# Side-chain changes in a nanobody designed against an L7Ae-like protein

The target was the 50S ribosomal protein L7Ae-like protein from Bacillota.

Target sequence: MPHRLDKSQKVVGAKQTLKAIEAGEAELVYLAQNADEHVTGPIRRECEANGIDIVEVETMTELGKACSIEVGAAVATVIKPTFS

Starting nanobody, numbered sequentially rather than by an antibody scheme: QVQLQESGGGLVQAGGSLRLSCAASGGTSSLIVMAWFRQAPGKAREFAAGIPLQIDLLDYEDSVKGRFTISRDNAKNTMYLQMNSLKPEDTAVYYCAAIARTRIARVRDASDYNYWGKGTQVTVSS

Here is the predicted structure of the unmutated complex.
């Protein structure tokens, strides 16, 4: 395959991200720098505990747009590919 | 080990357009973010536009939003910056940069970038 893996999936939000981390499915976590620490703090701790890397982006607005939602997103998570 | 090479810079009149290219080679599978930074004479290097490689997020500095478009061709390992409606204030050396896999990568923070191209000059005349 010369391209990105087509099975790359995303989950949006802290609850779905925590579930993905606990299931060992999280590949990479995106956090918005302007998001509430009450939301992002637990995610950072779980990422550290599970060796999951974090990419910080500027705003919830930009992260929400990347996830095709009209509202902002504090957290989004790339799911490990299923046939890689 | 990753090598980045910019092309497409030059001299253009205000209102004109240029398209920059950044070809990546070497261990490119480890990259998680690519971006363009720019440095005007006598100023600090500044973030212009960035693209995390695992999600369709296009991050633009406010002064270029709506005029610049960042994109990537995964098959060619090449990132592009389409610059429209150029202004004299856009005059700078433009650098391609990349972040390799790391614990925390901040898209807008130049100190997090591991690999840098040599830069390409963009000059916008009145």
């Amino acid at each position: 395959m010369p391209h990105r893996l087509d099975k790359s999936q995303k989950v949006v939000g802290a609850k779905q991200t925590l579930k993905a981390i606990e299931a060992g499915e999280a590949e990479l976590v995106y956090l918005a720098q302007n998001a509430d620490e009450h939301v992002t703090g637990p995610i950072r701790r779980e990422c550290e505990a599970n060796g999951i890397d974090i990419v910080e982006v500027e705003t919830m607005t930009e992260l929400g747009k990347a996830c095709s939602i009209e509202v902002g997103a504090a957290v989004a998570t790339v799911i490990k590919p299923t046939f890689s | 080990q990753v090598q980045l090479q910019e092309s497409g810079g030059g001299l253009v009149q205000a209102g004109g357009s240029l398209r920059l290219s950044c070809a990546a080679s070497g261990g490119t599978s480890s990259l998680i973010v690519m971006a363009w930074f720019r440095q005007a004479p006598g100023k600090a290097r500044e973030f212009a536009a960035g693209i995390p490689l695992q999600i369709d997020l296009l991050d633009y500095e406010d002064s270029v939003k709506g005029r610049f478009t960042i994109s990537r061709d995964n098959a060619k390992n090449t990132m592009y910056l389409q610059m429209n409606s150029l202004k004299p204030e856009d005059t700078a050396v433009y650098y391609c940069a990349a972040i390799a896999r790391t614990r925390i990568a901040r898209v807008r923070d130049a100190s997090d970038y591991n690999y840098w191209g040599k830069g390409t000059q963009v000059t916008v005349s009145s």

All structures and binding effects described here were computed, not measured.

## Round 1

The change p.Ile104Glu put an acid in the binder's CDR3, where isoleucine had rested against target Glu56. It was predicted to be neutral, and the starting design remained the current lead. The glutamate formed a salt bridge with target Arg44 and touched target Ile54, but repulsion from nearby Glu56 may have cancelled those gains.

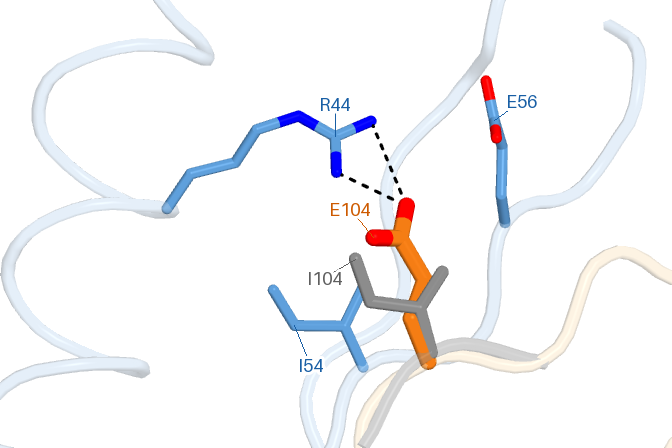
The change p.Ile104Glu, with the old side chain gray, the new one orange, and target Arg44, Ile54 and Glu56 blue. In every panel, a dashed line is a polar contact in that particular model; the text counts only contacts that most of the models share.

## Round 2

Next came p.Thr102Arg + p.Ala105His in CDR3. Thr102 had grazed target Asp53 and Ile54, while Ala105 had made backbone-to-backbone hydrogen bonds with Ile54 and Glu56 in a target strand. The variant was far less likely to bind, by the model, and was dropped. It could not be placed reliably. Larger side chains may have obstructed strand pairing, but neither change was tested alone.

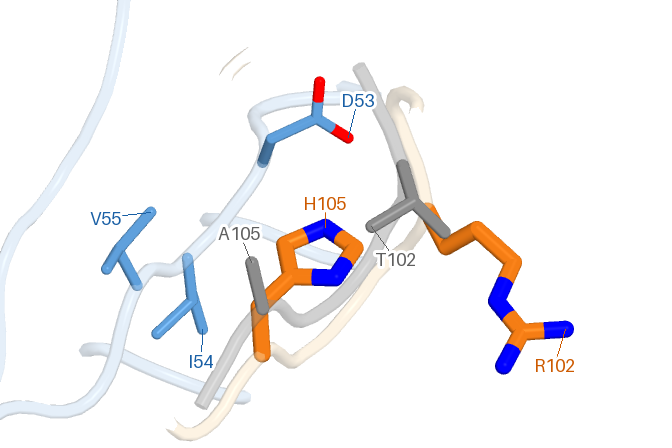
The changes p.Thr102Arg + p.Ala105His beside target Asp53, Ile54 and Val55.

## Round 3

In CDR2, p.Leu57Phe enlarged a residue nestled against target Val57, Leu63 and Ala66. The variant was predicted to bind more weakly, so leucine stayed. Phenylalanine kept those contacts and also reached target Glu62. This hydrophobic patch, where strand meets helix, probably suited leucine's shape better than a rigid ring.

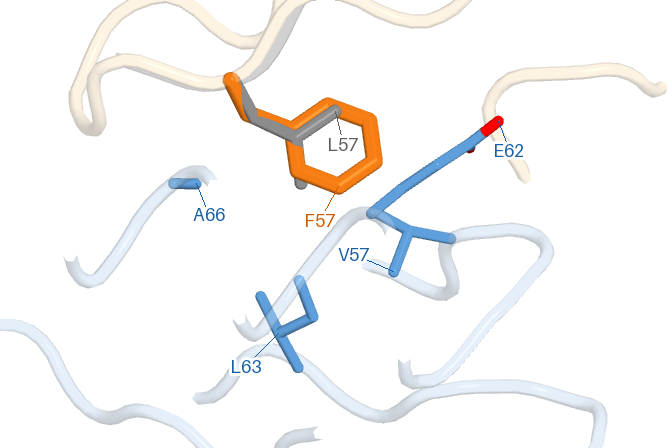
The change p.Leu57Phe among target Val57, Glu62, Leu63 and Ala66.

## Round 4

The pair p.Arg106Asn + p.Val107Ala shortened neighboring CDR3 residues. Arg106 had lain against target Glu56, and Val107 had paired with that residue's backbone. The combination was predicted to destabilize the complex and was discarded. Both contacts survived, and Asn106 added a hydrogen bond to target Gln33. Some packing appeared elsewhere, although binder Arg101 lost its packing against target Asp53. These mixed shifts did not clearly explain the result.

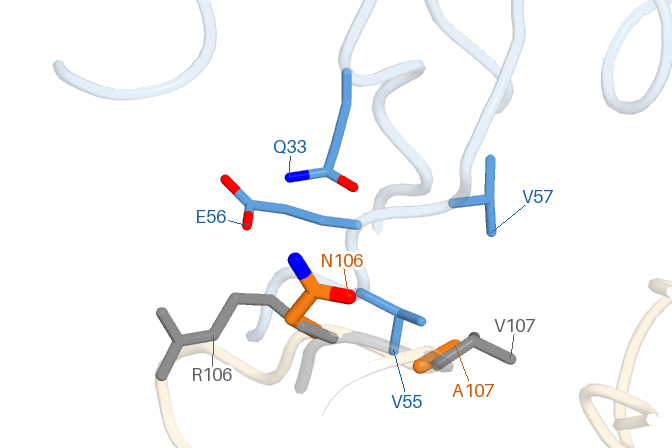
The changes p.Arg106Asn + p.Val107Ala with target Gln33, Val55, Glu56 and Val57.

## Round 5

With p.Ala105Leu + p.Val107His, both changes fell on CDR3 residues bonded to the target backbone, Ala105 at Ile54 and Glu56, and Val107 at Glu56. The prediction was strongly deleterious, and neither was kept. No dependable binding geometry emerged, perhaps because the added bulk held the backbones apart.

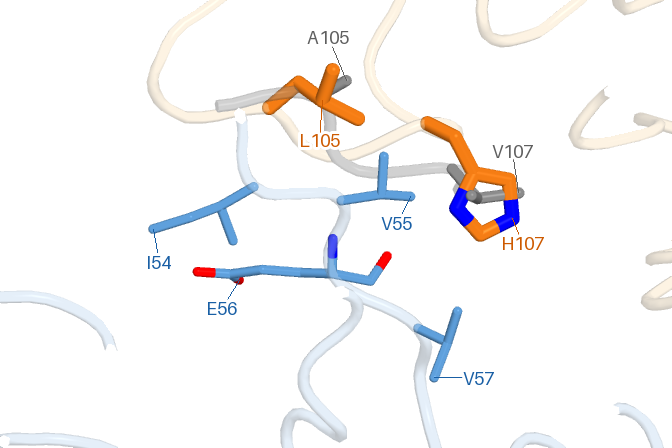
The changes p.Ala105Leu + p.Val107His along target Ile54 to Val57.

## Round 6

The CDR3 changes p.Ile104Gly + p.Arg108Lys replaced residues touching target Glu56 and Glu58, respectively. Binding became much less likely, by the model, and the current lead stood. The variant had no convincing placement. Glycine could have loosened the loop, but this round could not separate its effect from lysine's.

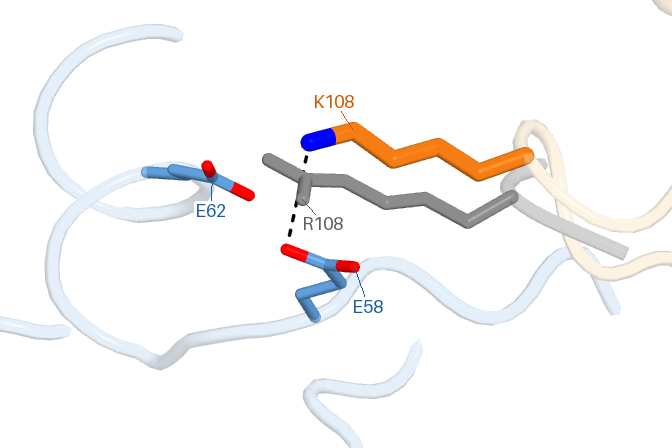
The change p.Arg108Lys near target Glu58 and Glu62.

## Round 7

On its own, p.Arg108Lys preserved the positive charge beside target Glu58. It was predicted to be highly deleterious, so arginine stayed. Again no reliable complex emerged, showing that the previous round's loss did not require glycine. Arginine's longer reach or flat guanidinium group may have mattered beyond its charge.

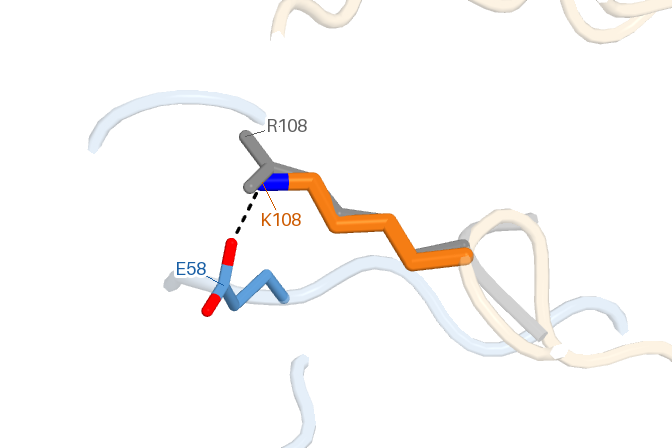
The change p.Arg108Lys beside target Glu58.

## Round 8

In CDR2, p.Pro52Asp replaced a proline that leaned on target Tyr30. This design was predicted to bind more tightly and became the current lead. Aspartate maintained the packing and added a hydrogen bond to the tyrosine. That bond, which proline's side chain cannot make, was the likely source of the gain.

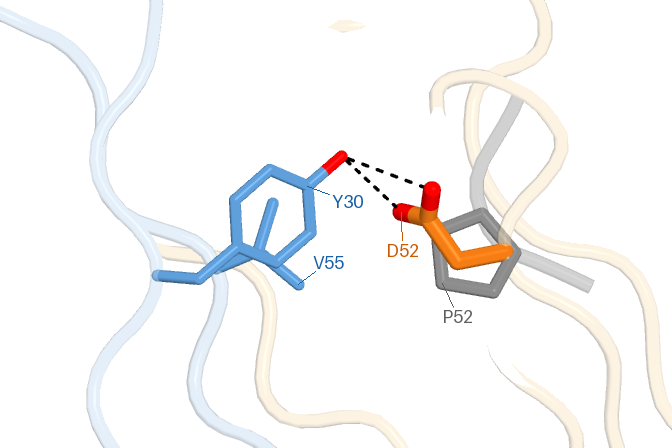
The change p.Pro52Asp with target Tyr30 and Val55.

## Round 9

The pair p.Arg101Lys + p.Arg106Lys exchanged two CDR3 arginines. Arg101 had formed salt bridges with target Glu27 and Asp53 and a hydrogen bond to the Glu27 backbone; Arg106 had touched target Glu56. Predicted binding was far weaker, and the pair was rejected. Lys106 kept its contact, but Lys101 retained only the Asp53 salt bridge. Losing the link to Glu27 plausibly outweighed new contacts elsewhere, though neither change was isolated.

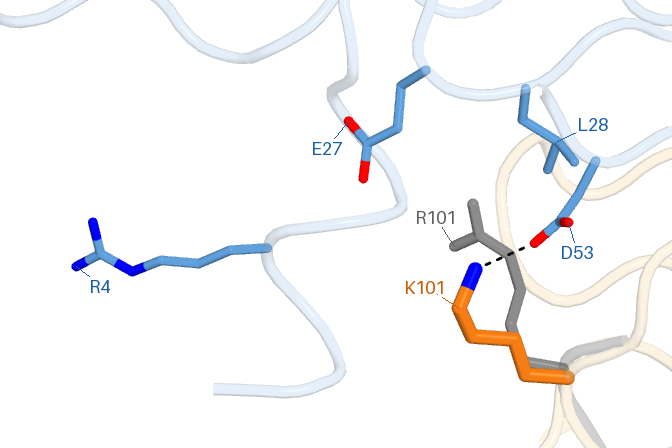
The change p.Arg101Lys among target Arg4, Glu27, Leu28 and Asp53.

## Round 10

The change p.Thr102Ser removed a methyl group from a CDR3 residue that only brushed target Asp53. Predicted binding was essentially unchanged, and threonine was retained. Serine made glancing contact with target Asp53 and Ile54, suggesting that the methyl had contributed little.

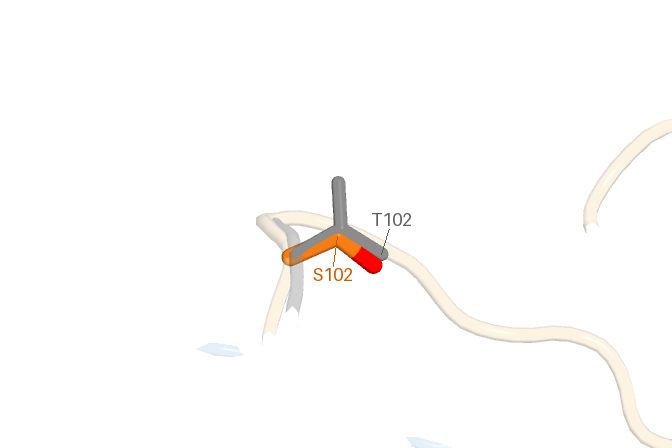
The change p.Thr102Ser, with no target residue close enough to draw.

## Round 11

This round combined p.Asp52Ile + p.Arg101Tyr + p.Arg103Lys. Asp52 had bonded to target Tyr30, and Arg101 had bridged target Glu27 and Asp53. Arg103, also in CDR3, had met the target through Gly51, a salt bridge with Asp53 and backbone pairing with Ile54. By the model, the variant was far less likely to bind, and it was set aside. Its contacts could not be assigned, but removing several polar interactions together was a plausible cause.

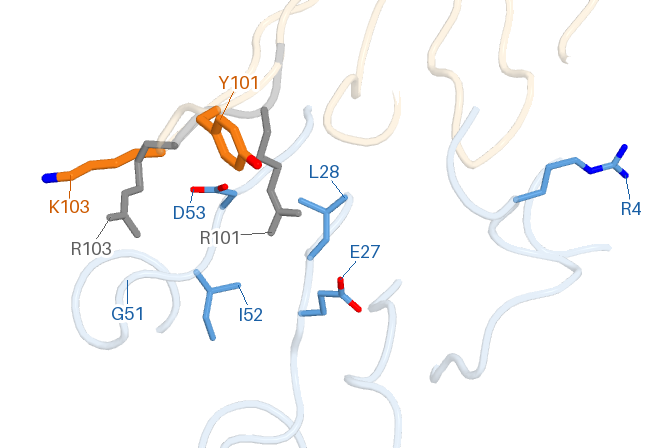
The changes p.Arg101Tyr + p.Arg103Lys near target residues including Glu27, Gly51 and Asp53.

## Round 12

The set p.Gln54Glu + p.Asp56Gly + p.Ala105Ser spanned two loops. In CDR2, Gln54 had touched target Leu28 and Asp56 had lacked a steady partner; in CDR3, Ala105 had paired with target Ile54 and Glu56. Together they were predicted to stabilize the complex, and all entered the current lead.

Glu54 and Ser105 preserved the earlier contacts, Gly56 skimmed target Leu5, and Ile32 in the binder's CDR1 gained contact with target Leu28. Glycine's flexibility may have helped the binder settle, but no single change could be credited.

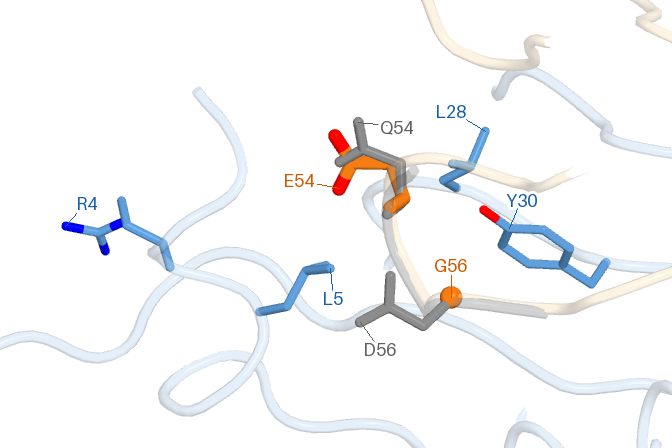
The changes p.Gln54Glu + p.Asp56Gly with target Arg4, Leu5, Leu28 and Tyr30.

## Round 13

In p.Leu57Tyr + p.Thr102Asp + p.Arg108Trp, the outgoing leucine had contacted target Val57, Glu62, Leu63 and Ala66. The threonine had grazed target Asp53, and the arginine had adjoined target Glu58. The set was predicted to be severely deleterious and went no further. No trustworthy arrangement was found. Earlier losses at binder positions 57 and 108 made both aromatics suspects, and Asp102 might also have repelled target Asp53.

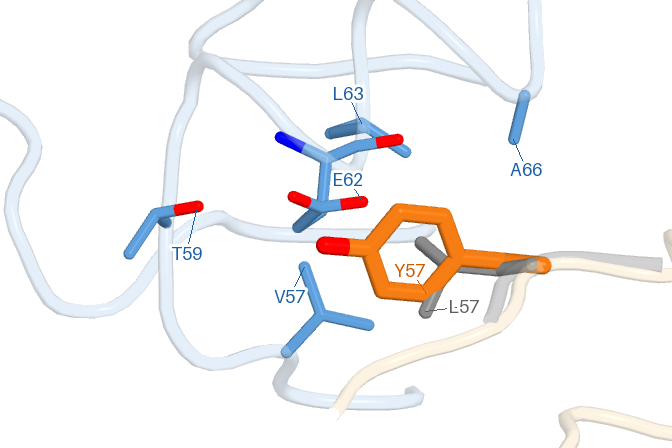
The change p.Leu57Tyr laid onto the earlier design's pose, near target Val57, Glu62, Leu63 and Ala66.

## Round 14

The changes p.Ser105Asn + p.Ala110Leu both lay in CDR3. Ser105 had paired with the backbone of target Ile54 and Glu56, whereas Ala110 had made no lasting target contact. Tighter binding was predicted, and this became the current lead.

Asn105 kept the pairing, added a hydrogen bond to the target's Ile54 backbone and lay against its Val55, while binder Ile104 lost contact with target Glu56. Leu110 still had no steady partner, so asparagine was the likelier contributor, although it was not tested alone.

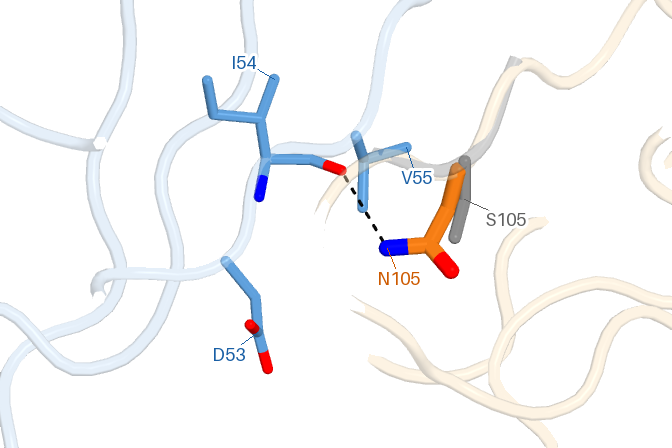
The change p.Ser105Asn beside target Asp53, Ile54 and Val55.

## Round 15

In CDR2, p.Glu54Arg + p.Leu58Pro reversed a charge next to target Leu28 and replaced a leucine in faint contact with target Glu62. The pair was predicted to destabilize the complex and was not adopted. Arg54 gained a hydrogen bond to target Ser8 and a salt bridge with target Glu27. However, binder Ile32 lost target Leu28 and Val55, and binder Ile55 lost target Ala66. Proline may have reshaped the loop, costing more hydrophobic packing than the new contacts repaid.

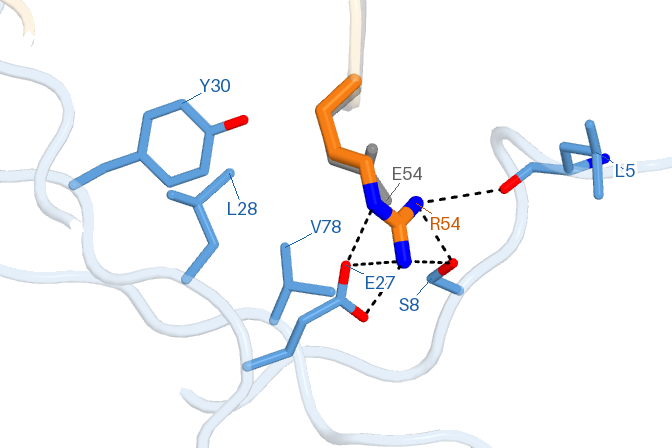
The change p.Glu54Arg near target residues including Ser8, Glu27 and Leu28.

## Round 16

The change p.Arg108Lys recurred in the updated lead, where arginine still rested against target Glu58. The variant was predicted to bind much more weakly and was dropped. This time a complex could be modelled, with new salt bridges from Lys108 to target Glu58 and from binder Arg106 to target Glu56. Binder Asp59, though, approached the like-charged Glu58, and binder Leu57 lost target Glu62. These shifts may have contributed, but did not obviously explain so large a loss.

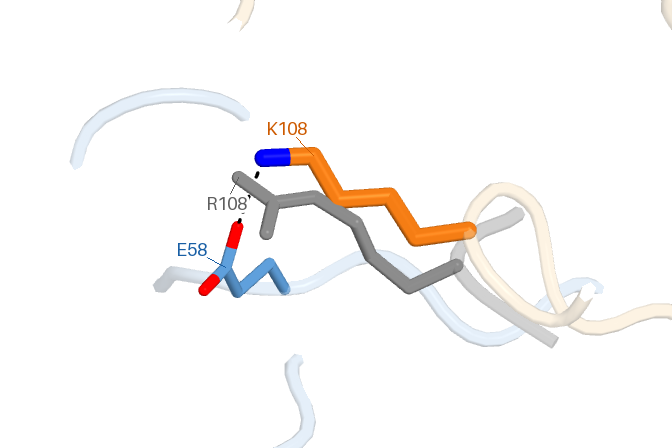
The change p.Arg108Lys next to target Glu58.

## Round 17

With p.Arg108Ile, a branched hydrophobic residue replaced the same arginine beside target Glu58. The model made binding far less likely, leaving the current lead unchanged. The variant could not be positioned with confidence. Together with the lysine results, this suggested a preference for arginine's particular combination of shape and polarity.

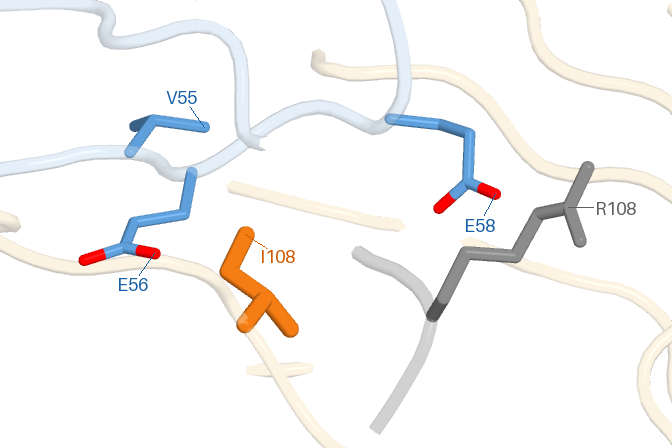
The change p.Arg108Ile laid onto the earlier design's pose, with target Val55, Glu56 and Glu58.

## Round 18

The combination p.Asp52Ile + p.Leu57Arg + p.Arg108Lys altered the binder's partners for target Tyr30, the patch around target Leu63, and target Glu58, respectively. It was predicted to be strongly deleterious and was discarded. No credible complex resulted. Lysine had been costly alone, and losing the tyrosine hydrogen bond or putting charge against a hydrophobic patch could have added to the damage.

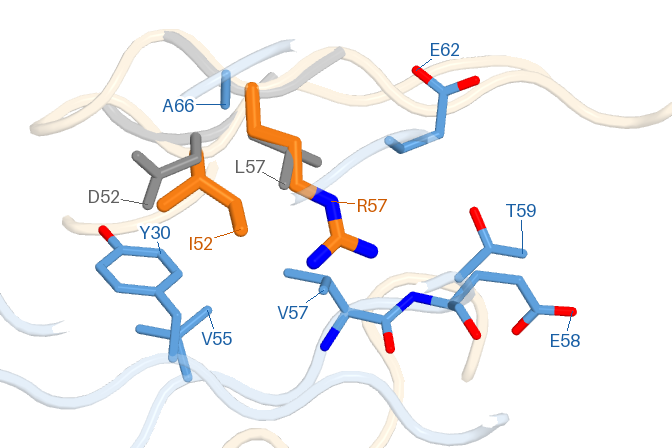
The changes p.Asp52Ile + p.Leu57Arg laid onto the earlier design's pose, near target Tyr30, Val57, Glu62 and Ala66.

## Round 19

The pair p.Leu57Pro + p.Arg108Ile replaced the leucine against target Val57, Glu62, Leu63 and Ala66 and the arginine against target Glu58. This variant was much less likely to bind, by the model, and was not kept. Its placement was uncertain. Isoleucine alone had already caused a large predicted loss, so any extra cost of proline remained unknown.

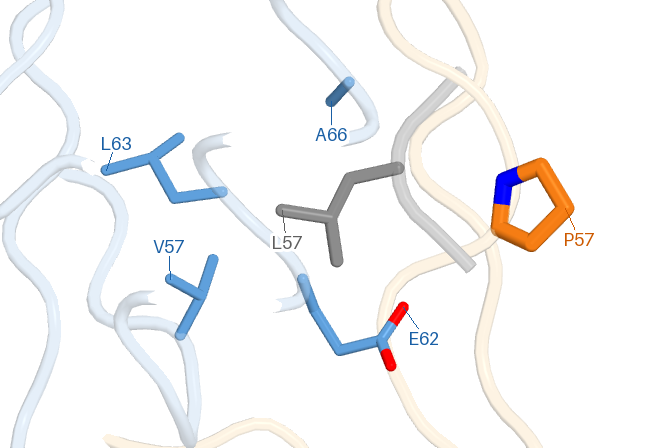
The change p.Leu57Pro laid onto the earlier design's pose, among target Val57, Glu62, Leu63 and Ala66.

## The final design

The best design came from round 14 and carried p.Pro52Asp + p.Gln54Glu + p.Asp56Gly + p.Ala105Asn + p.Ala110Leu. It was predicted to bind far more tightly than the starting nanobody, with a confidently modelled interface.

Final sequence: QVQLQESGGGLVQAGGSLRLSCAASGGTSSLIVMAWFRQAPGKAREFAAGIDLEIGLLDYEDSVKGRFTISRDNAKNTMYLQMNSLKPEDTAVYYCAAIARTRINRVRDLSDYNYWGKGTQVTVSS

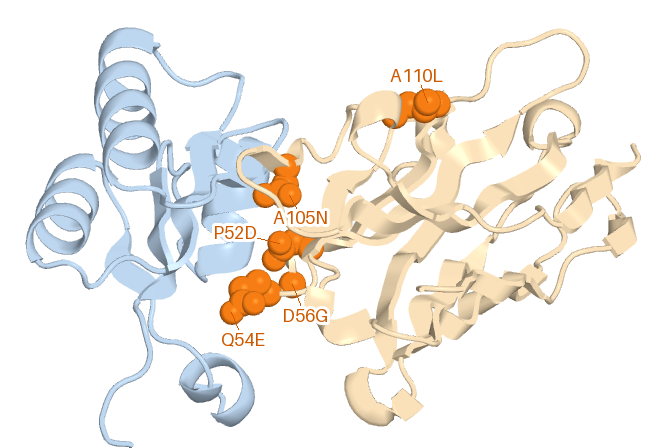
The final complex, with the target pale blue, the binder pale orange, and side chains differing from the start as orange spheres.

## What this target wants from a binder

The predictions favored a CDR3 that paired its backbone with target Ile54 and Glu56 through binder positions 103, 105 and 107. Compact polar residues at 105, serine and then asparagine, appeared in improved designs, whereas histidine and leucine appeared only in deleterious combinations. Arginines served the surrounding acids: binder Arg101 linked target Glu27 and Asp53, Arg103 also engaged Asp53, and Arg108 lay against target Glu58. The evidence was firmest at 108, where even lysine alone was strongly disfavored.

In CDR2, the predictions favored Asp52 as a hydrogen-bond partner for target Tyr30. Aliphatic side chains covered the adjacent surface: binder Ile55 at target Tyr30 and Ala66, binder Leu57 at target Val57 and Leu63, and CDR1 Ile32 at target Leu28 and Val55. Binder positions 102 and 104 tolerated serine and glutamate, respectively, without gain.

The predictions argued against treating lysine as equivalent to arginine, crowding the paired strand, or replacing binder Leu57 with an aromatic residue. New salt bridges and hydrogen bonds did not guarantee tighter predicted binding, especially when existing packing was lost.